User: The target is the ribosomal silencing factor RsfS.

Target sequence: MRDLAVAALEDAKGQDIQVIDLADRSSFADYMIIVSGTSTRQVKAMSDRLIDNVRAHGIRPLGVEGAREAEWILVDLADVVVHLMLPQTRAFYNLEKLWAAPPASRSLRA

Starting minibinder sequence: SLEEIERDIRSLQRNLRAIKGFLILLEFADSVEKELEEAEDVDEEEKAEWKEEIEETKEKLEEGLNVRMKRFEEDFERLLRN

Predicted structure:
Amino acid sequence: MRDLAVAALEDAKGQDIQVIDLADRSSFADYMIIVSGTSTRQVKAMSDRLIDNVRAHGIRPLGVEGAREAEWILVDLADVVVHLMLPQTRAFYNLEKLWAAPPASRSLRA
Amino acid sequence: SLEEIERDIRSLQRNLRAIKGFLILLEFADSVEKELEEAEDVDEEEKAEWKEEIEETKEKLEEGLNVRMKRFEEDFERLLRN
Repeated sequence: MRDLAVAALEDAKGQDIQVIDLADRSSFADYMIIVSGTSTRQVKAMSDRLIDNVRAHGIRPLGVEGAREAEWILVDLADVVVHLMLPQTRAFYNLEKLWAAPPASRSLRA
Repeated sequence: SLEEIERDIRSLQRNLRAIKGFLILLEFADSVEKELEEAEDVDEEEKAEWKEEIEETKEKLEEGLNVRMKRFEEDFERLLRN
């Protein structure tokens, strides 16, 4: 699932793709992926591309949230959760600090 | 109407998914903060700087979570009314 999602986001020209291993830190998912799009239209398009790709491989997303505004779309793939965002949304929440901190930077896989 | 019920169910599902997203981010943030406290290769001044950044992020995420929890509650109340 993780590799399929990353490939789909790369094909959709996603920016700043971060793959975070959550196995020891979350009861909800094994991986979290954060990716940026340059506009709400690209964020929406990346979400649609991701959904189409996982469905083509026989996987049904549990859900999609935020697609109307497309400033932040969450795609729930069960063991993998994908956050698709505008760069300003990432900056507003200062999310980079979460995985840049010394302990967390050791968990990054790409 | 049936259309209203279906709309409220979809809204409830959307808010629940958003809650999951915020909770995953908050769980991650909390875990990073705890591990930072225990890190021996990070001096106390650096720990304080990172902790401040993480707490700011947690506060913003908690605000977003609370908004979605309230919307979820409102969706649920609409479904229960006569």

Reply: All structures and binding effects discussed here are inferred by computation, not observed in experiments.

User: Give me a call on a mutant with proline in place of Lys20, aspartate in place of Glu27 and valine in place of Ile54: keep, cut, or indifferent?

Reply: Indifferent; predicted binding is flat, so the starting design remains the parent, the best so far. Binder position 20 loses its salt bridge to target Asp76, while Asp27 retains the hydrogen bond to target Ser26 and Val54 stays marginal. New contacts from binder Ile24 and Leu25 may offset the loss.

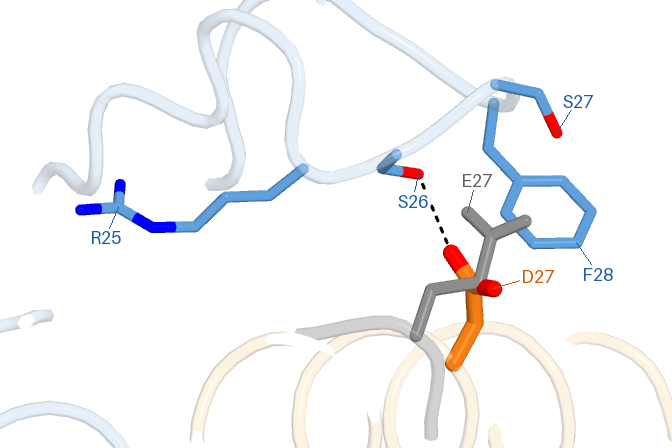
Aspartate in place of binder Glu27 near target Ser26 and Phe28, with the old side chain gray, the new one orange and target residues blue. In every panel, a dashed line is a polar contact in that particular model; only those that persist from model to model count as bonds in the text.

User: Is this binder improved by glutamine in place of Glu35?

Reply: It appears not; the prediction hardly changes, and the parent stays. The neutral amide gives up a salt bridge to target Arg25 but still rests against target Pro103, suggesting that this charge pair adds little.

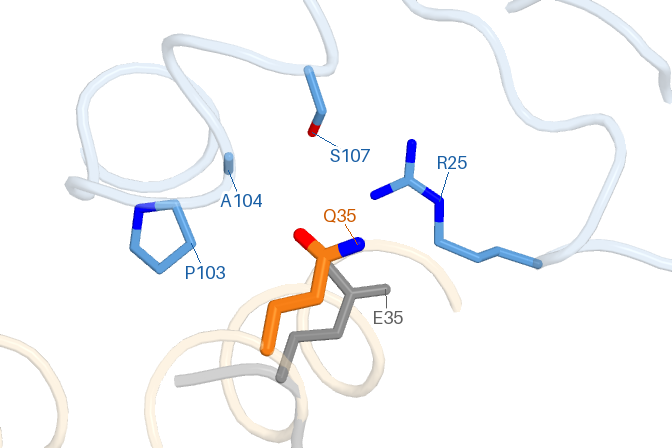
Glutamine in place of binder Glu35, with target Arg25 and Pro103.

User: What happens to affinity with tyrosine in place of Arg14, asparagine in place of Phe28 and alanine in place of Ser31?

Reply: Predicted affinity falls, so the mutant is dropped. Binder Phe28, on the first helix, fills a largely hydrophobic pocket formed by target Ile20, Leu22, Arg25, Met32 and Leu98. Asparagine makes hydrogen bonds there but no longer reaches Ile20 or Leu22. Binder Ala31 cannot hydrogen-bond to target Arg25, and Tyr14 only grazes target Glu65. The emptier pocket is a plausible cause, though no mutation is isolated.

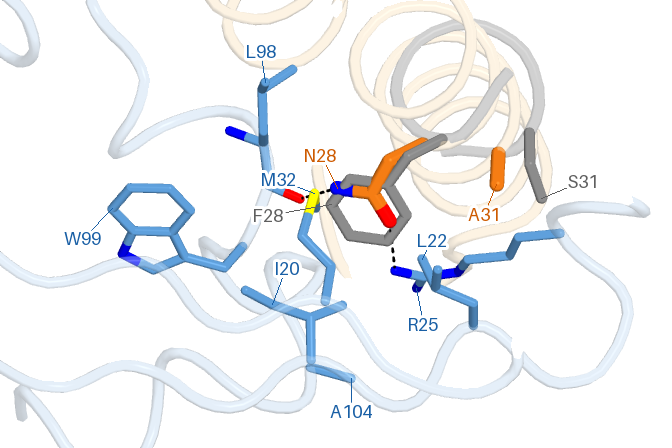
Asparagine in place of binder Phe28 and alanine in place of Ser31, with target Ile20, Leu22, Arg25, Met32 and Leu98.

User: Keep, cut, or indifferent on methionine in place of Glu35?

Reply: Indifferent; computed binding is level, and the parent stands. Methionine trades the salt bridge for nonpolar contact with target Arg25 and Ala104, and binder Ser31 loses its hydrogen bond to that arginine. As with glutamine, position 35 seems not to need a charge.

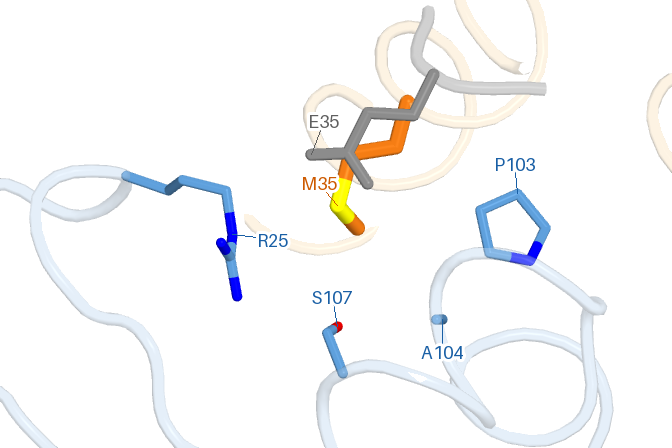
Methionine in place of binder Glu35, with target Arg25, Pro103 and Ala104.

User: Is the binder improved by glutamate in place of Lys60, phenylalanine in place of Leu61 and leucine in place of Arg68?

Reply: It appears not; predicted binding worsens, and the parent is retained. All three lie on the second helix. Glu60 loses lysine's hydrogen bond to the backbone of target Phe92, and Leu68 loses the salt bridge to target Glu65. Phe61 reaches beyond target Tyr93 to Leu95 and Leu98, but binder Thr57 loses its bond to the Tyr93 backbone. The polar losses may matter, or the ring may crowd the site.

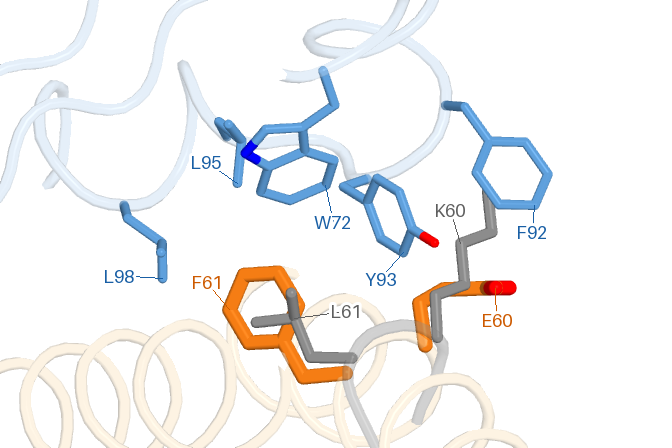
Phenylalanine in place of binder Leu61 and glutamate in place of Lys60, with target Phe92, Tyr93, Leu95 and Leu98.

User: How does affinity respond to methionine in place of Ile24, glutamine in place of Phe28 and serine in place of Thr57?

Reply: It is predicted to fall, so these are discarded. Met24 retains contact with target Phe28 and Val81, and Ser57 still bonds to the target Tyr93 backbone. Gln28 touches target Trp99 but lets go of Leu22, Arg25 and Leu98. A polar residue in this greasy pocket is again the suspect, without being tested alone.

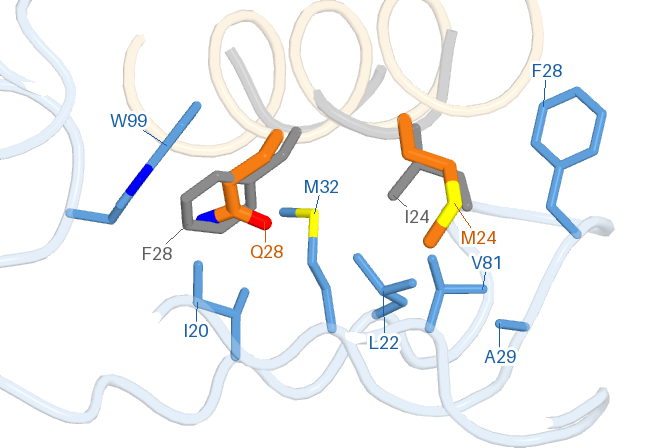
Glutamine in place of binder Phe28 and methionine in place of Ile24, with target Ile20, Leu22, Phe28, Met32 and Val81.

User: What is your call on tyrosine in place of Leu61?

Reply: Cut; predicted binding worsens, although the mutant cannot be placed reliably on the target, so its contacts are unknown. Binder Leu61 sits against target Tyr93. Considering the earlier phenylalanine mutant too, an aromatic ring may be too bulky here.

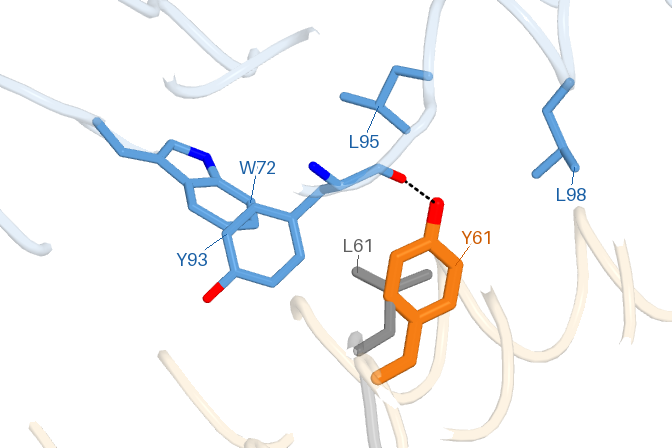
Tyrosine in place of binder Leu61, with target Trp72, Tyr93, Leu95 and Leu98.

User: Does the binder improve with serine in place of Leu25, aspartate in place of Glu27 and glutamine in place of Phe28?

Reply: It appears not; predicted binding is far worse, the binding geometry is uncertain, and the mutant is dropped. In the parent, binder Leu25 lies against Met32, Trp72 and His83 on the target's strands. Aspartate at 27 was tolerated earlier, so making both 25 and 28 polar probably strips out the interface's hydrophobic center.

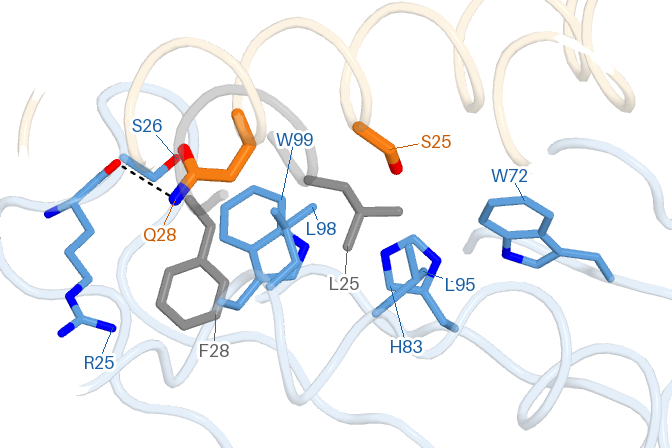
Glutamine in place of binder Phe28 and serine in place of Leu25, with target Arg25, Trp72, His83 and Leu98.

User: What happens to affinity with phenylalanine in place of Leu25, leucine in place of Phe28 and glycine in place of Ser31?

Reply: Predicted affinity holds steady, and the parent is unchanged. Leu28 touches the same pocket residues as phenylalanine. Phe25 retains leucine's partners and adds target Ile34, Leu95 and Leu98, while Gly31 gives up target Arg25. Hydrophobic character seems to matter more at 25 and 28 than the exact side chain.

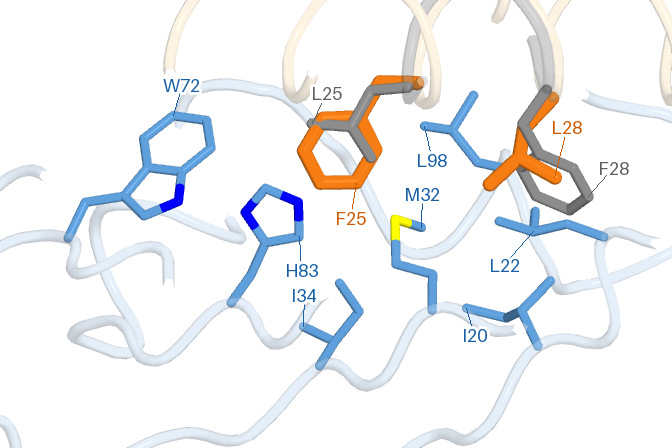
Leucine in place of binder Phe28 and phenylalanine in place of Leu25, with target Ile20, Met32, Ile34, Trp72 and Leu98.

User: Threonine in place of Arg17: keep, cut, or indifferent?

Reply: Keep; predicted binding improves greatly, and this mutant becomes the parent. Arginine hydrogen-bonds to the backbone of target Leu62 and touches Gly63. Threonine forgoes that bond and lies along the target strand at Gly63, Val64 and Glu65. Binder Arg14 gains a salt bridge to Glu65, and binder Arg68 nestles against it too. The short side chain probably lets the helix settle more snugly on the strand.

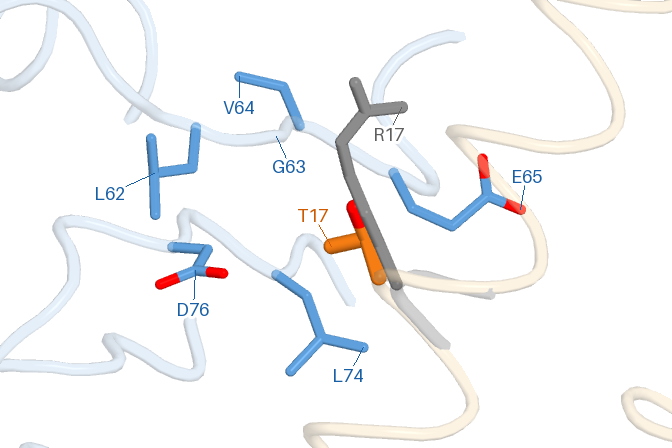
Threonine in place of binder Arg17, with target Leu62, Gly63, Val64 and Glu65.

User: Is the new parent improved by alanine in place of Lys20, arginine in place of Glu27 and glutamine in place of Arg68?

Reply: It appears not; computed binding worsens sharply, so none is carried forward. Ala20 loses the salt bridge to target Asp76, and binder Gln68 and Arg14 both lack one to target Glu65. Arg27 abandons target Ser26 and Phe28 and brings a positive charge near target Arg25. Since an earlier mutant tolerated losing Lys20, positions 27 and 68 are likelier causes.

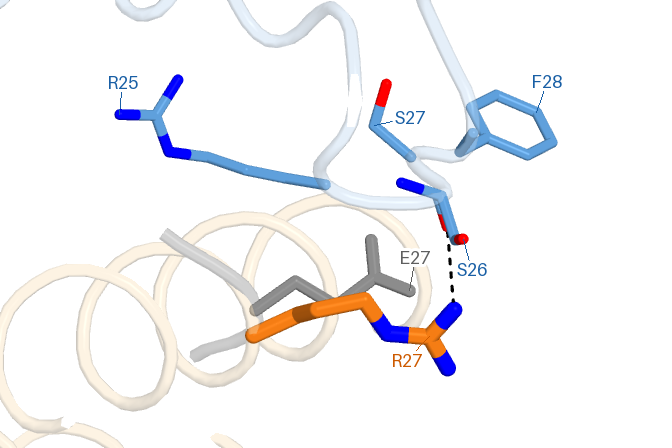
Arginine in place of binder Glu27, with target Arg25, Ser26, Ser27 and Phe28.

User: Where does affinity go with proline in place of Glu27, leucine in place of Ile54 and lysine in place of Arg68?

Reply: It falls steeply in the prediction, and the parent stays. Lys68 preserves the salt bridge to target Glu65, though binder Arg14 loses its own, and Leu54 shifts from target Leu98 to Lys97. Pro27 loses target Ser26 and Phe28 and may distort the helix. Position 27 is again implicated, but not separated from the others.

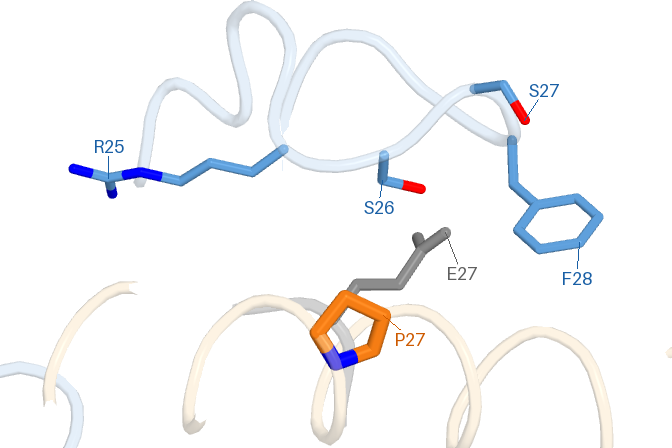
Proline in place of binder Glu27, with target Arg25, Ser26, Ser27 and Phe28.

User: Give me a call on glutamate in place of Gly21.

Reply: Cut; modelled binding worsens. Glycine just skims target Leu74 and His83. Glutamate presses against target Leu74 and Val81 and hydrogen-bonds to the backbone of Val75 and Asp76, while binder Ile24 loses target Met32. Burying a charge in this tight spot near an aspartate probably costs more than the new contacts repay.

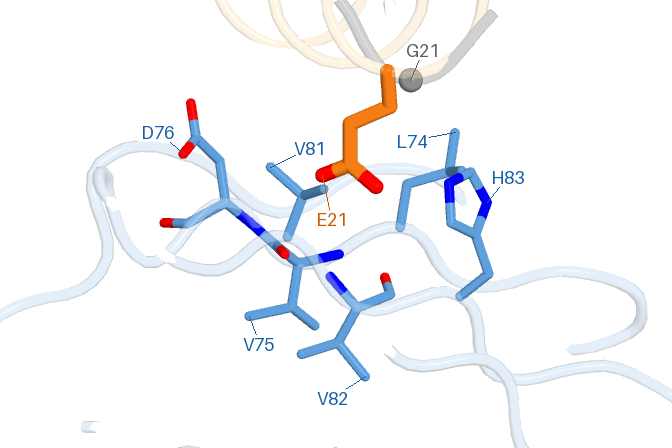
Glutamate in place of binder Gly21, with target Leu74, Val75, Asp76 and Val81.

User: Is the binder improved by phenylalanine in place of Leu36?

Reply: It appears not; predicted binding is about the same, so the parent stands. Leucine touches target Pro103, whereas the ring finds no lasting partner, and binder Asp41 loses its salt bridge to target Arg106. This loop near the target's C-terminus seems to contribute little through those contacts.

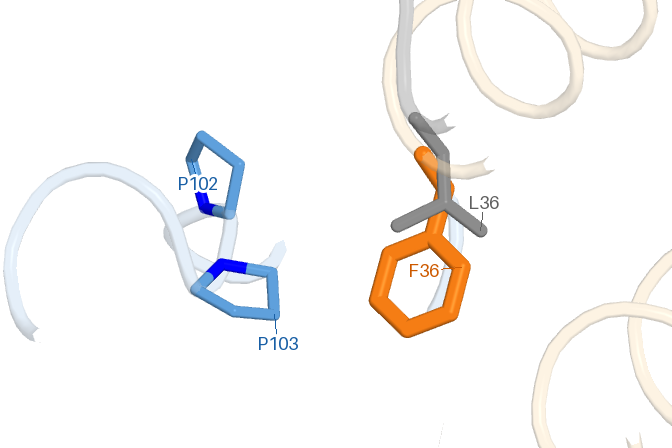
Phenylalanine in place of binder Leu36, with target Pro102 and Pro103.

User: What happens to affinity with arginine in place of Gln13, tyrosine in place of Phe22 and isoleucine in place of Lys51?

Reply: Predicted affinity rises, making this the parent. Tyr22 stays against target Trp72 but loses Tyr93, Arg13 only brushes target Leu62, and position 51 remains out of contact. The contacts do not explain the gain, and no one mutation can be credited.

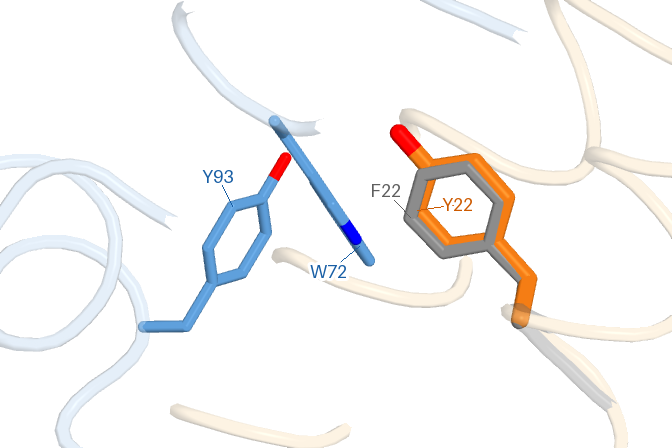
Tyrosine in place of binder Phe22, with target Trp72 and Tyr93.

User: Keep, cut, or indifferent on glutamate in place of Arg10 with aspartate in place of Glu53?

Reply: Keep; computed binding improves, and both pass into the parent. Position 10 has no lasting target contact either way, and the shorter Asp53 retains the salt bridge to target Lys97. Binder Glu27 gains a hydrogen bond to the target Ser27 backbone, and binder Phe28 and Val32 meet target Arg106, as contacts with target Pro103 lapse. That rearrangement may help, but the two mutations cannot be told apart.

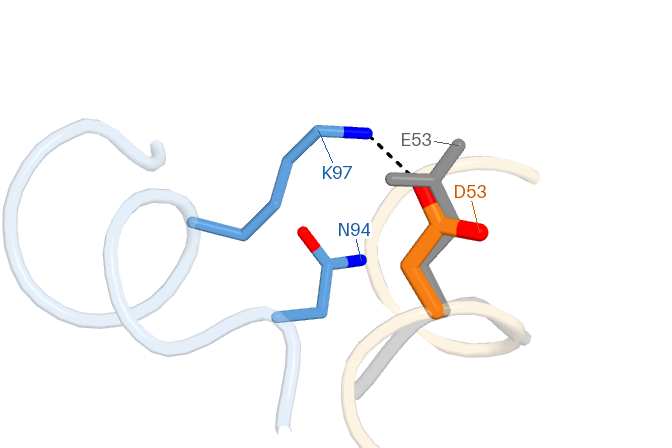
Aspartate in place of binder Glu53, with target Asn94 and Lys97.

User: Is the binder improved by serine in place of Trp50, glutamate in place of Asp53 and valine in place of Thr57?

Reply: It appears not; predicted binding worsens, and the mutant is set aside. Binder Trp50 spreads across target Lys97, Ala100, Ala101 and Pro102, a surface serine scarcely reaches. Val57 touches target Asn94 and Leu98 but lacks the hydroxyl that bonds to the Tyr93 backbone. Glu53 still pairs with target Lys97. The lost ring and hydroxyl are plausible causes, though neither is isolated.

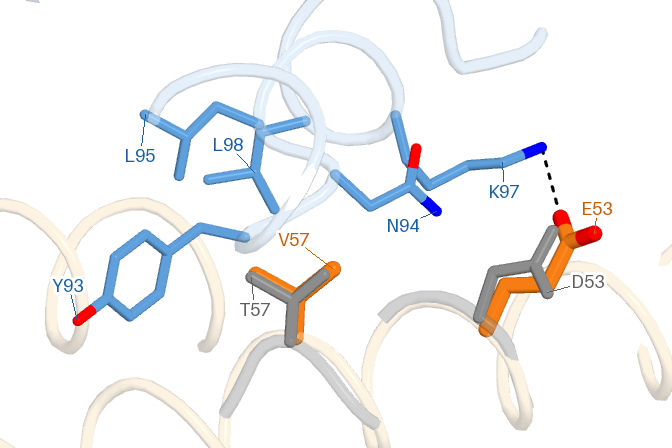
Valine in place of binder Thr57 and glutamate in place of Asp53, with target Tyr93, Asn94, Lys97 and Leu98.

User: Which design is best overall, and what does this target want?

Reply: The best is the current parent, which differs from the start at Glu10, Arg13, Thr17, Tyr22, Ile51 and Asp53. Its predicted binding is far better than the starting design's, and its interface is modelled with confidence.

Final sequence: SLEEIERDIESLRRNLTAIKGYLILLEFADSVEKELEEAEDVDEEEKAEWIEDIEETKEKLEEGLNVRMKRFEEDFERLLRN

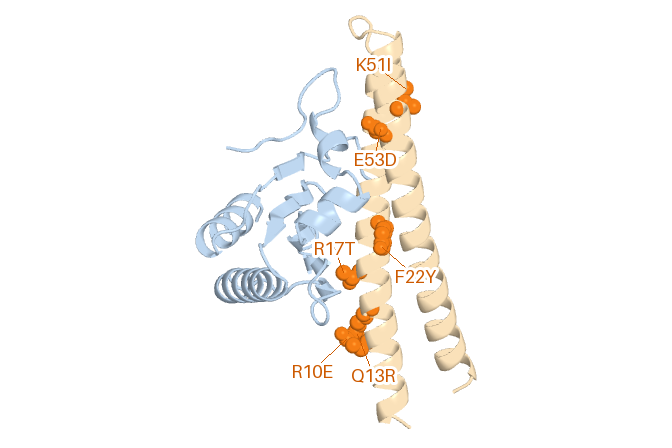
The whole final complex, with the target pale blue, the binder pale orange and side chains that differ from the start as orange spheres.

The predictions favor a hydrophobic center on the binder's first helix: Ile24 against target Phe28 and Val81, and leucine or phenylalanine at 25 and 28, covering target Met32, Trp72 and Leu98. The clearest single gain is compact threonine at 17, along target Gly63 to Glu65.

Around that center, they favor binder Arg14 and Arg68 paired with target Glu65, an acidic residue at 27 for target Ser26, and another at 53 for target Lys97. On the second helix they favor keeping Trp50's broad ring, leucine at 61, and Thr57 and Lys60 bonded to the target backbone at Tyr93 and Phe92. Much of this rests on combined mutations. Binder positions 35 and 36 look tolerant.

The predictions argue against glutamate at 21 and tyrosine at 61 and, less directly, against polar residues at 25 or 28 and arginine or proline at 27.